The target, an AlpA family transcriptional regulator from Pelomonas saccharophila (possibly a single domain of it): METLLSAQEVAALLKVSLRKFEQMVKDGKAPPHIRLGRLRRWPVEEVNEWMDERLREGAGAPHVGEEEN

The starting design, a 94-residue minibinder: GPLPPPTEEEMSEALLYASSVAMEMLPDPNFISPEARALMARLAAQEGTEEEQLAQVDQLTDPEQRRFARKIVRAAFMYLEGGDLDEIDILMAQ

Here is the predicted structure of the unmutated complex.
Amino acid sequence: METLLSAQEVAALLKVSLRKFEQMVKDGKAPPHIRLGRLRRWPVEEVNEWMDERLREGAGAPHVGEEEN
Amino acid sequence: GPLPPPTEEEMSEALLYASSVAMEMLPDPNFISPEARALMARLAAQEGTEEEQLAQVDQLTDPEQRRFARKIVRAAFMYLEGGDLDEIDILMAQ
Repeated sequence: METLLSAQEVAALLKVSLRKFEQMVKDGKAPPHIRLGRLRRWPVEEVNEWMDERLREGAGAPHVGEEEN
Repeated sequence: GPLPPPTEEEMSEALLYASSVAMEMLPDPNFISPEARALMARLAAQEGTEEEQLAQVDQLTDPEQRRFARKIVRAAFMYLEGGDLDEIDILMAQ
């Protein structure tokens, strides 16, 4: 079972405004989501993986080397 | 046949987004009257067409609150229709 987050909930986790988060989504710079009708939902595991990748980028981690699962 | 109206949950999320844009553009967050706040909460908790919601907005007593709330409702329906976020920003800035 995965917890599904709304855009507002993800924005709160990232400590950005909802408007900023929606701009990130528009720009393709946000975690992946699924659609349920007009609603969009972000699985919490995908958000965590996305944040982890961003932290590695900020630490100067290799930008080309892909991680093994 | 006609498109189904937005669900209550869809309406709530759209009004939340439109309100967040509006709040970022306000110099004073206390601009929004208690009457308008109560209205926005009711609109977010119900189904309805844009026409139906605008009719409720038009019952607000303060004309500046009516103008502000109308923009939020219109922006919410633009959001629901997959509208361009830049167009919502333009509407809100007017």

The site on the target spans Q8, L18, R19, K20, E22, Q23 and K26 in helices, L39, R40 and R41 in strands, and S6, S17 and R38 in loops. It is rich in positive charge, with L18 and L39 offering hydrophobic surface. The binder meets it with its N-terminal loop, helix 1, and the stretch from helix 4 into helix 5.

All structures and binding outcomes here are computed predictions, and none comes from an experiment. Mutations are always in the binder, and each variant is compared with the parent, meaning the best design up to that point.

## Variant 1: P5Q/Y17H/D89N

P5Q/Y17H/D89N is expected to hurt. In the parent, Y17 of helix 1 rests against the target's L18 and E22, D89 of helix 5 forms a salt bridge with the target's R19, and P5 in the N-terminal loop only grazes the target's R38. Histidine offers a smaller ring and asparagine has no charge, so either could cost something. The variant cannot be placed reliably on the target, and the three effects cannot be separated.

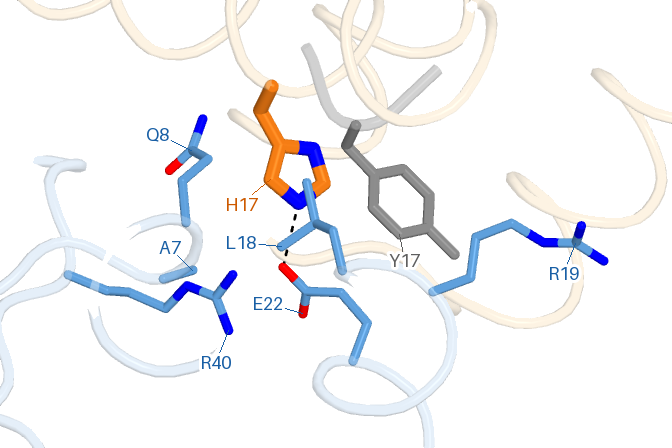
Y17H near the target's L18, R19 and E22, with the old side chain in gray, the new one in orange and target residues in blue. Here and below, any dashes link polar atoms that lie close in one sampled model; the description keeps to bonds found in a majority of the models.

## Variant 2: L16Y/S20F/L85E

With L16Y/S20F/L85E, the modelled interaction gets weaker. The parent's L16 and S20, both on helix 1, lie against the target's L18, with L16 also reaching Q8. L85 on helix 5 sits against the target's E22 and K26. Two new aromatic rings may crowd L18, and a glutamate at 85 could be repelled by E22 even as K26 attracts it. No dependable bound structure emerges to test either idea.

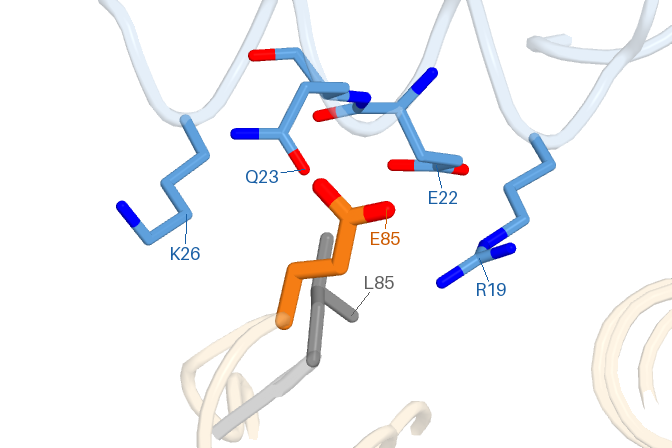
L85E beside the target's E22, Q23 and K26.

## Variant 3: E13K/L16N/Y79F

E13K/L16N/Y79F is expected to hurt badly. E13 on helix 1 pairs with the target's R41 in the parent, and lysine would put like charges together. Phenylalanine lacks the hydroxyl with which Y79, on helix 4, can hydrogen bond to the target's E22 and R40. L16N also places a polar group beside the target's L18. Any of these could contribute, and the binding mode is left uncertain.

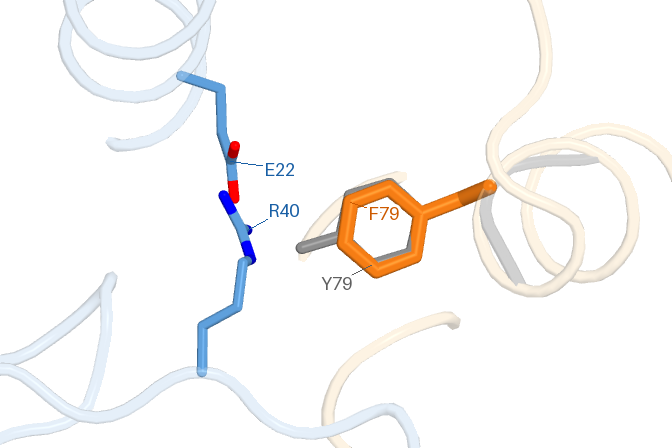
Y79F with the target's E22 and R40, the variant laid onto the parent's pose.

## Variant 4: P4T/E13D/L16A

P4T/E13D/L16A makes the modelled interaction much stronger, and this variant becomes the parent. T4 keeps the backbone hydrogen bond that P4 made to the target's R38. The shorter D13 holds the salt bridge to the target's R41 but leaves L39, while A16 hardly reaches the target's Q8 and L18.

Contacts also shift elsewhere. The binder's P5 gains a backbone hydrogen bond to R38, its Y17 settles against the target's R19, and its S20 hydrogen bonds to the R19 backbone. In exchange, the binder's E9 loses its salt bridge to R41, E10 its hydrogen bond to the R38 backbone, and L80 its packing against R38. Shorter side chains may let helix 1 seat better, though no single mutation can take the credit.

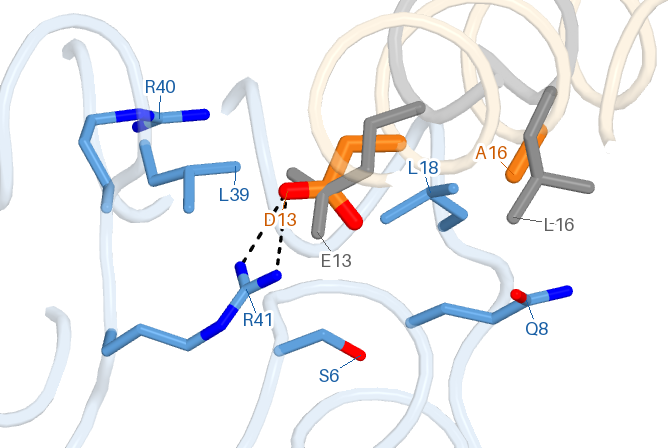
E13D and L16A facing the target's Q8, L18, L39 and R41.

## Variant 5: A16E

A16E weakens the modelled interaction. The glutamate lies against the target's Q8, which alanine only brushed, and the binder's E10 recovers its hydrogen bond to the backbone of the target's R38. These gains do not explain the result. One possibility is that a long, charged side chain is costly to shield from water so near the target's L18.

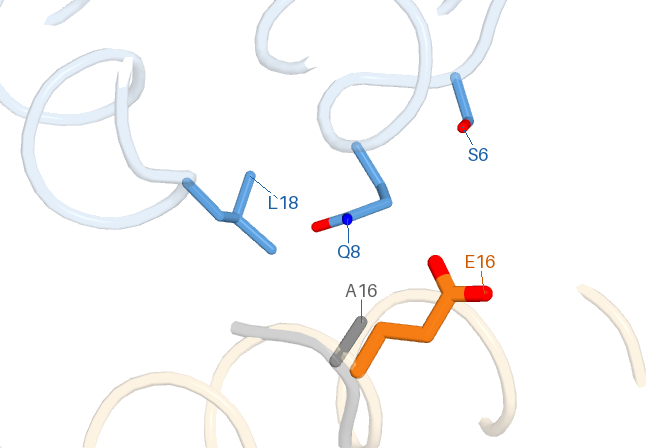
A16E near the target's S6, Q8 and L18.

## Variant 6: E10Y

On its own, E10Y is expected to hurt a great deal. The parent's E10, on helix 1, lies along the target's R38 and L39 and forms a salt bridge with R38. Tyrosine removes the charge and adds a bulky ring, and the prediction no longer settles on a trustworthy complex. Charge, size or both may be responsible.

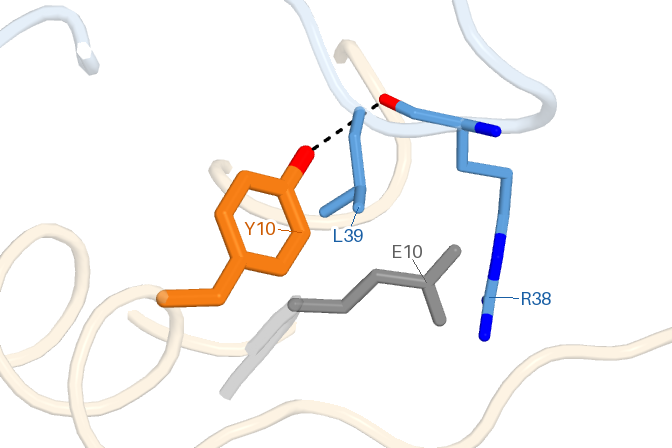
E10Y next to the target's R38 and L39.

## Variant 7: P5R/D13L/E24R

The modelled interaction gets much weaker with P5R/D13L/E24R. In the parent, E24 on helix 1 hydrogen bonds to the target's S17 and both packs and pairs with its R19. D13 pairs with the target's R41, and the P5 backbone bonds to its R38. The variant removes two acids and brings two arginines toward an already positive surface. Repulsion is a plausible cause, but with no reliable placement of the binder it remains an inference.

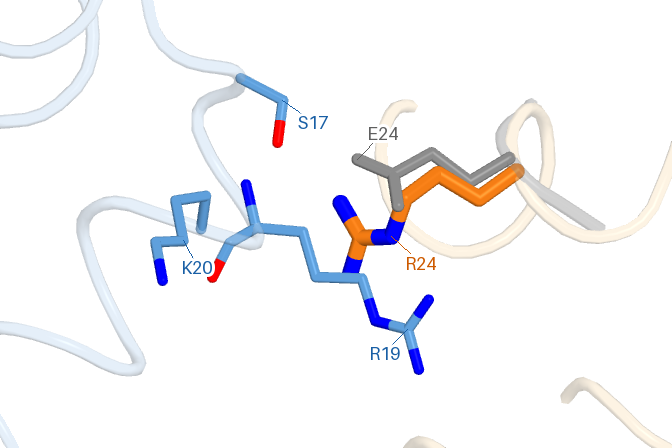
E24R with the target's S17, R19 and K20, the variant laid onto the parent's pose.

## Variant 8: E10L

E10L is expected to hurt. Leucine still packs against the target's R38 and L39, but it cannot form the salt bridge, and the backbone bonds from the binder's T4 and P5 to R38 disappear too. New contacts do not compensate: the binder's A16 meets the target's Q8, S20 bonds to the backbone of the target's L18, and the L80 backbone bonds to R38.

Taken with E10Y, this suggests that the charge at position 10 matters, perhaps by holding R38 where the N-terminal loop can reach it. Leucine may be the milder change because it preserves the packing.

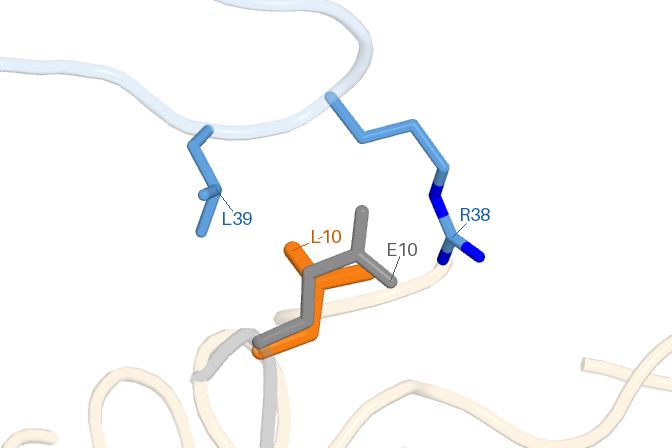
E10L next to the target's R38 and L39.

## Variant 9: E24D/L80K/L85I

E24D/L80K/L85I leaves the modelled interaction far weaker. Aspartate keeps the charge that faces the target's R19, with less reach. L80, on helix 4, is only just in contact with the target's R38, and a lysine there could repel it. Isoleucine at 85 changes the shape presented to the target's E22 and K26. The variant has no well-defined binding mode, so the cause is unresolved.

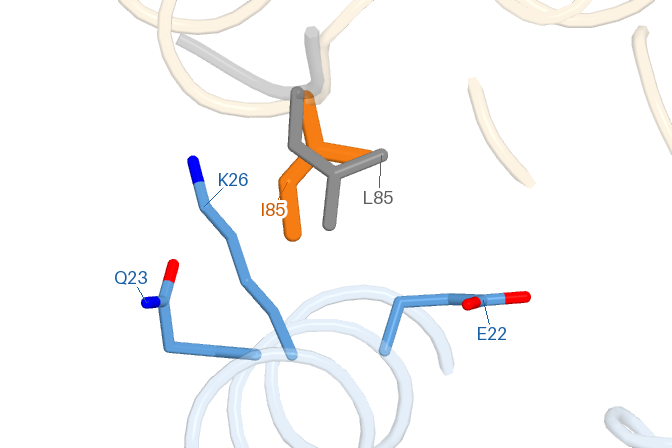
L85I beside the target's E22, Q23 and K26.

## Variant 10: S20Q

The single mutation S20Q is expected to hurt severely. Glutamine still touches the target's L18, but serine's hydrogen bond to the backbone of the target's R19 is gone. A short hydroxyl side chain can bond to a backbone at close range, where a longer one probably has too little room. S20F in variant 2 fits this reading, although it did not come alone.

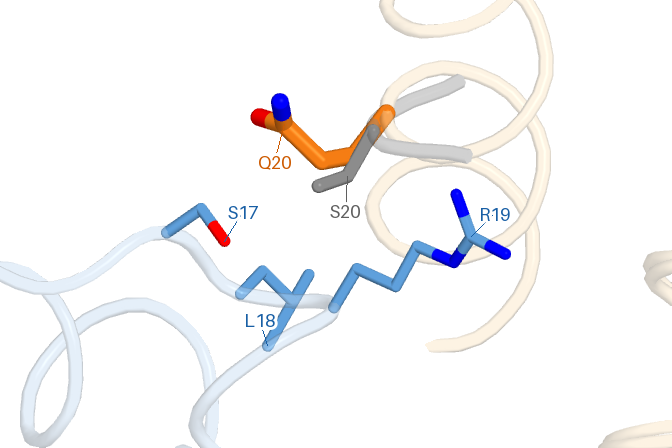
S20Q against the target's S17, L18 and R19.

## Variant 11: D13W

With D13W, the modelled interaction weakens sharply. A small acid paired with the target's R41 gives way to a large neutral ring, and no convincing complex is predicted. Loss of the salt bridge and crowding are both plausible causes. The earlier variants with lysine or leucine here also lacked the acid and fared poorly, though both carried other mutations.

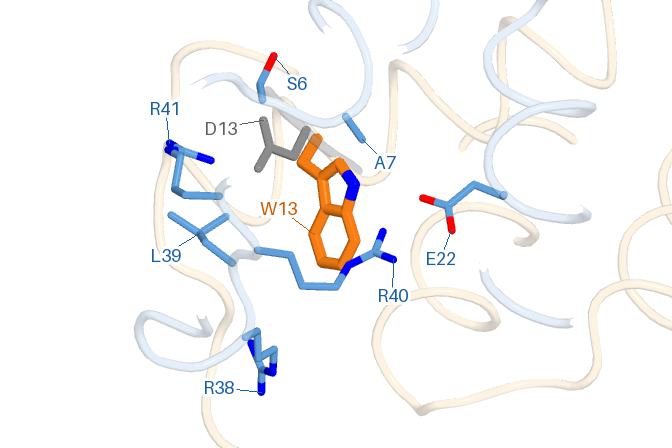
D13W among the target's S6, L39, R40 and R41.

## Variant 12: S20K/E24Y/L80D

S20K/E24Y/L80D is expected to hurt considerably. Lysine replaces the serine that bonds to the backbone of the target's R19, and tyrosine replaces the acid that pairs with the R19 side chain. Aspartate at 80 could in principle attract the target's R38, but the combination yields no reliable structure. Disturbing R19 from two positions is a likely, though unisolated, explanation.

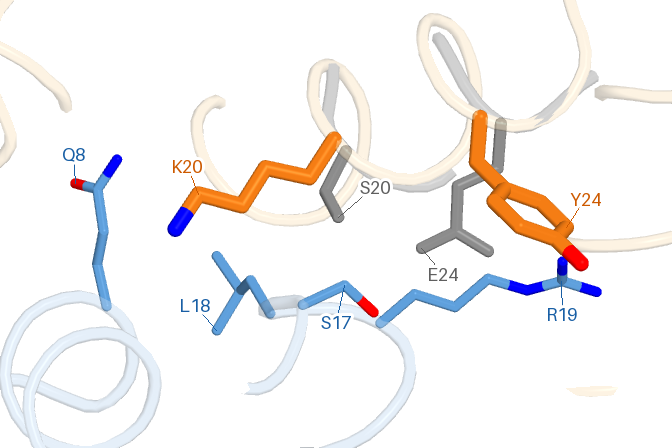
S20K and E24Y near the target's S17, L18 and R19, the variant laid onto the parent's pose.

## Variant 13: L85P

L85P is expected to help, and it is carried forward into the new parent. Leucine lay against the target's E22 and K26, whereas proline packs against K26 alone, so added contact does not account for the gain. Position 85 begins helix 5, where proline is often well accommodated. Its rigid ring may steady the neighbouring D84 and D86, which both pair with the target's K26 in the starting design. Glutamate and isoleucine, tried here only in combinations, would not restrain the backbone in this way.

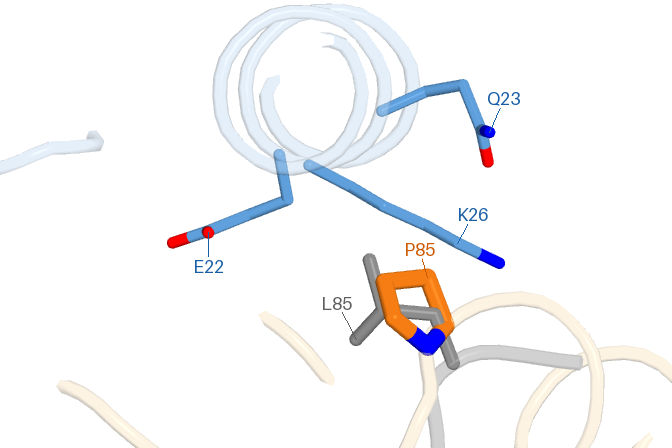
L85P beside the target's E22, Q23 and K26.

## Variant 14: E24D/D86Y/I90E

E24D/D86Y/I90E leaves the modelled interaction about the same, and the parent is kept. D24 preserves glutamate's contacts with the target's S17 and R19, which suggests that E24D alone was not the trouble in variant 9. On helix 5, Y86 gives up the salt bridge to the target's K26 but lies across its Q23, K26 and D27 and hydrogen bonds to D27. Position 90 makes no lasting contact before or after.

The binder's S20 also bonds to the backbone of the target's L18, P85 reaches the target's E22, and D89 bonds to the target's Q23. Together, these changes bring no net predicted gain.

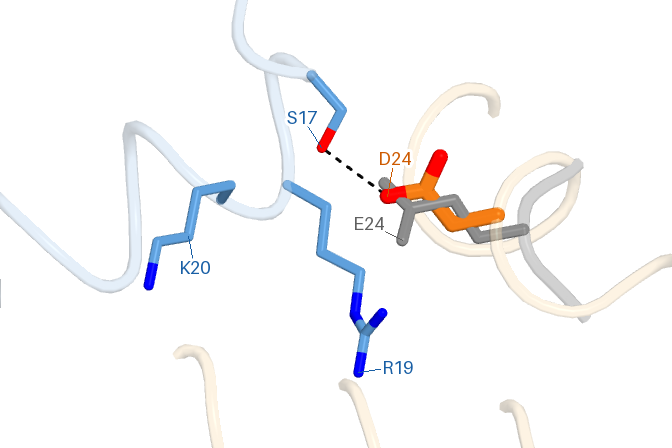
E24D with the target's S17, R19 and K20.

## Variant 15: L3D/T4D/A16T

L3D/T4D/A16T is expected to make little difference, so it is not carried forward. In the N-terminal loop, D3 loses leucine's marginal contact with the target's R38. D4 retains its hydrogen bond to R38, as proline and threonine did, which makes sense for a bond made by the backbone. T16 packs against the target's Q8 and, being small and uncharged, may be easier to accommodate than glutamate. Elsewhere the binder's L80 and D84 gain packing against the target's R38 and K26 respectively, while Y17 leaves the target's R19.

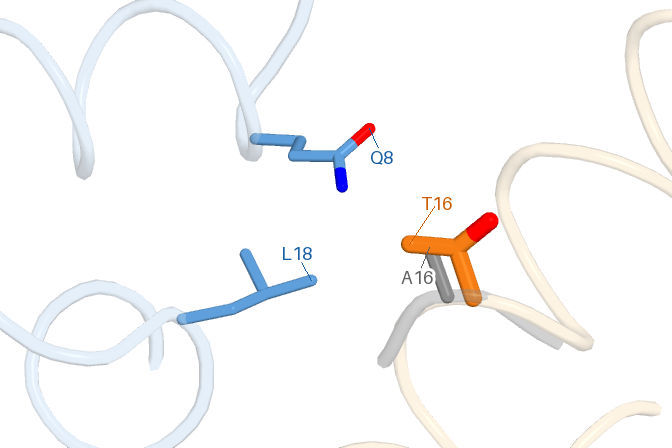
A16T near the target's Q8 and L18.

## Variant 16: V57A

With V57A, the modelled interaction is essentially unchanged, and the parent stays. Position 57 is on helix 3, and neither residue there holds a contact with the target. The binder's Y17 again loses its packing against the target's R19, suggesting that this particular contact contributes little.

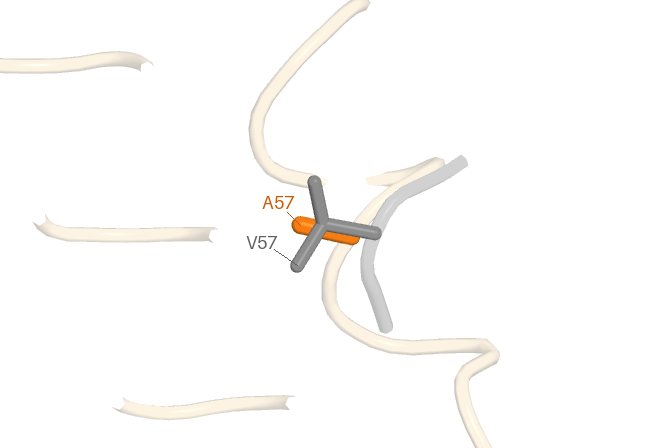
V57A, with no target residue close enough to be drawn.

## The final design

The best design overall is variant 13, which carries P4T/E13D/L16A/L85P: GPLTPPTEEEMSDALAYASSVAMEMLPDPNFISPEARALMARLAAQEGTEEEQLAQVDQLTDPEQRRFARKIVRAAFMYLEGGDPDEIDILMAQ

Its predicted binding is much stronger than that of the starting design, and its interface is modelled with confidence.

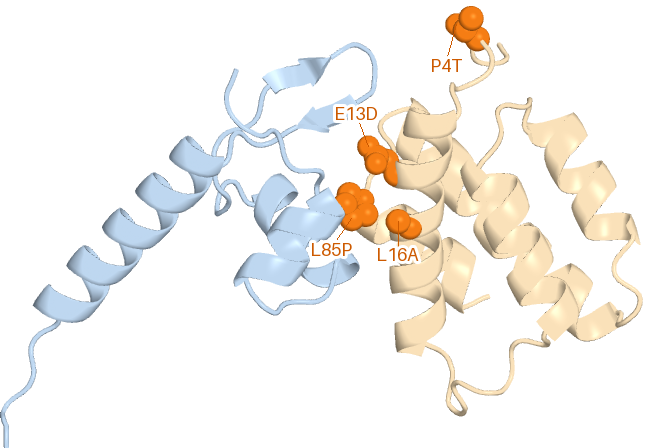
The whole final complex, with the target in pale blue, the binder in pale orange and the side chains that differ from the start as orange spheres.

## What this target wants

The predictions favor a binder whose helix 1 presents acids to the target's arginines: glutamate at 10 for R38, aspartate at 13 for R41, and glutamate or apparently aspartate at 24 for R19 and S17. Between them, they favor serine at 20, close to the target's L18 and the R19 backbone, and a small uncharged residue such as alanine or threonine at 16. Single mutations give the clearest support at positions 10, 13, 16 and 20.

Proline is favored at 85, where it packs against the target's K26, flanked by the salt bridges from D84 and D86. The binder's Y17 against the target's L18 and E22, Y79 bonded to E22 and R40, and D89 paired with R19 also carry the modelled interface, though none was changed alone. The N-terminal loop holds the target's R38 through its backbone, and positions 3, 4, 57, 86 and 90 appear to allow some variation.

The predictions argue against replacing the acids at 10 and 13 with hydrophobic or aromatic residues, lengthening the side chain at 20, or putting glutamate at 16. Added positive charge facing the target's arginines also looks unfavorable, although it was tried only alongside other mutations.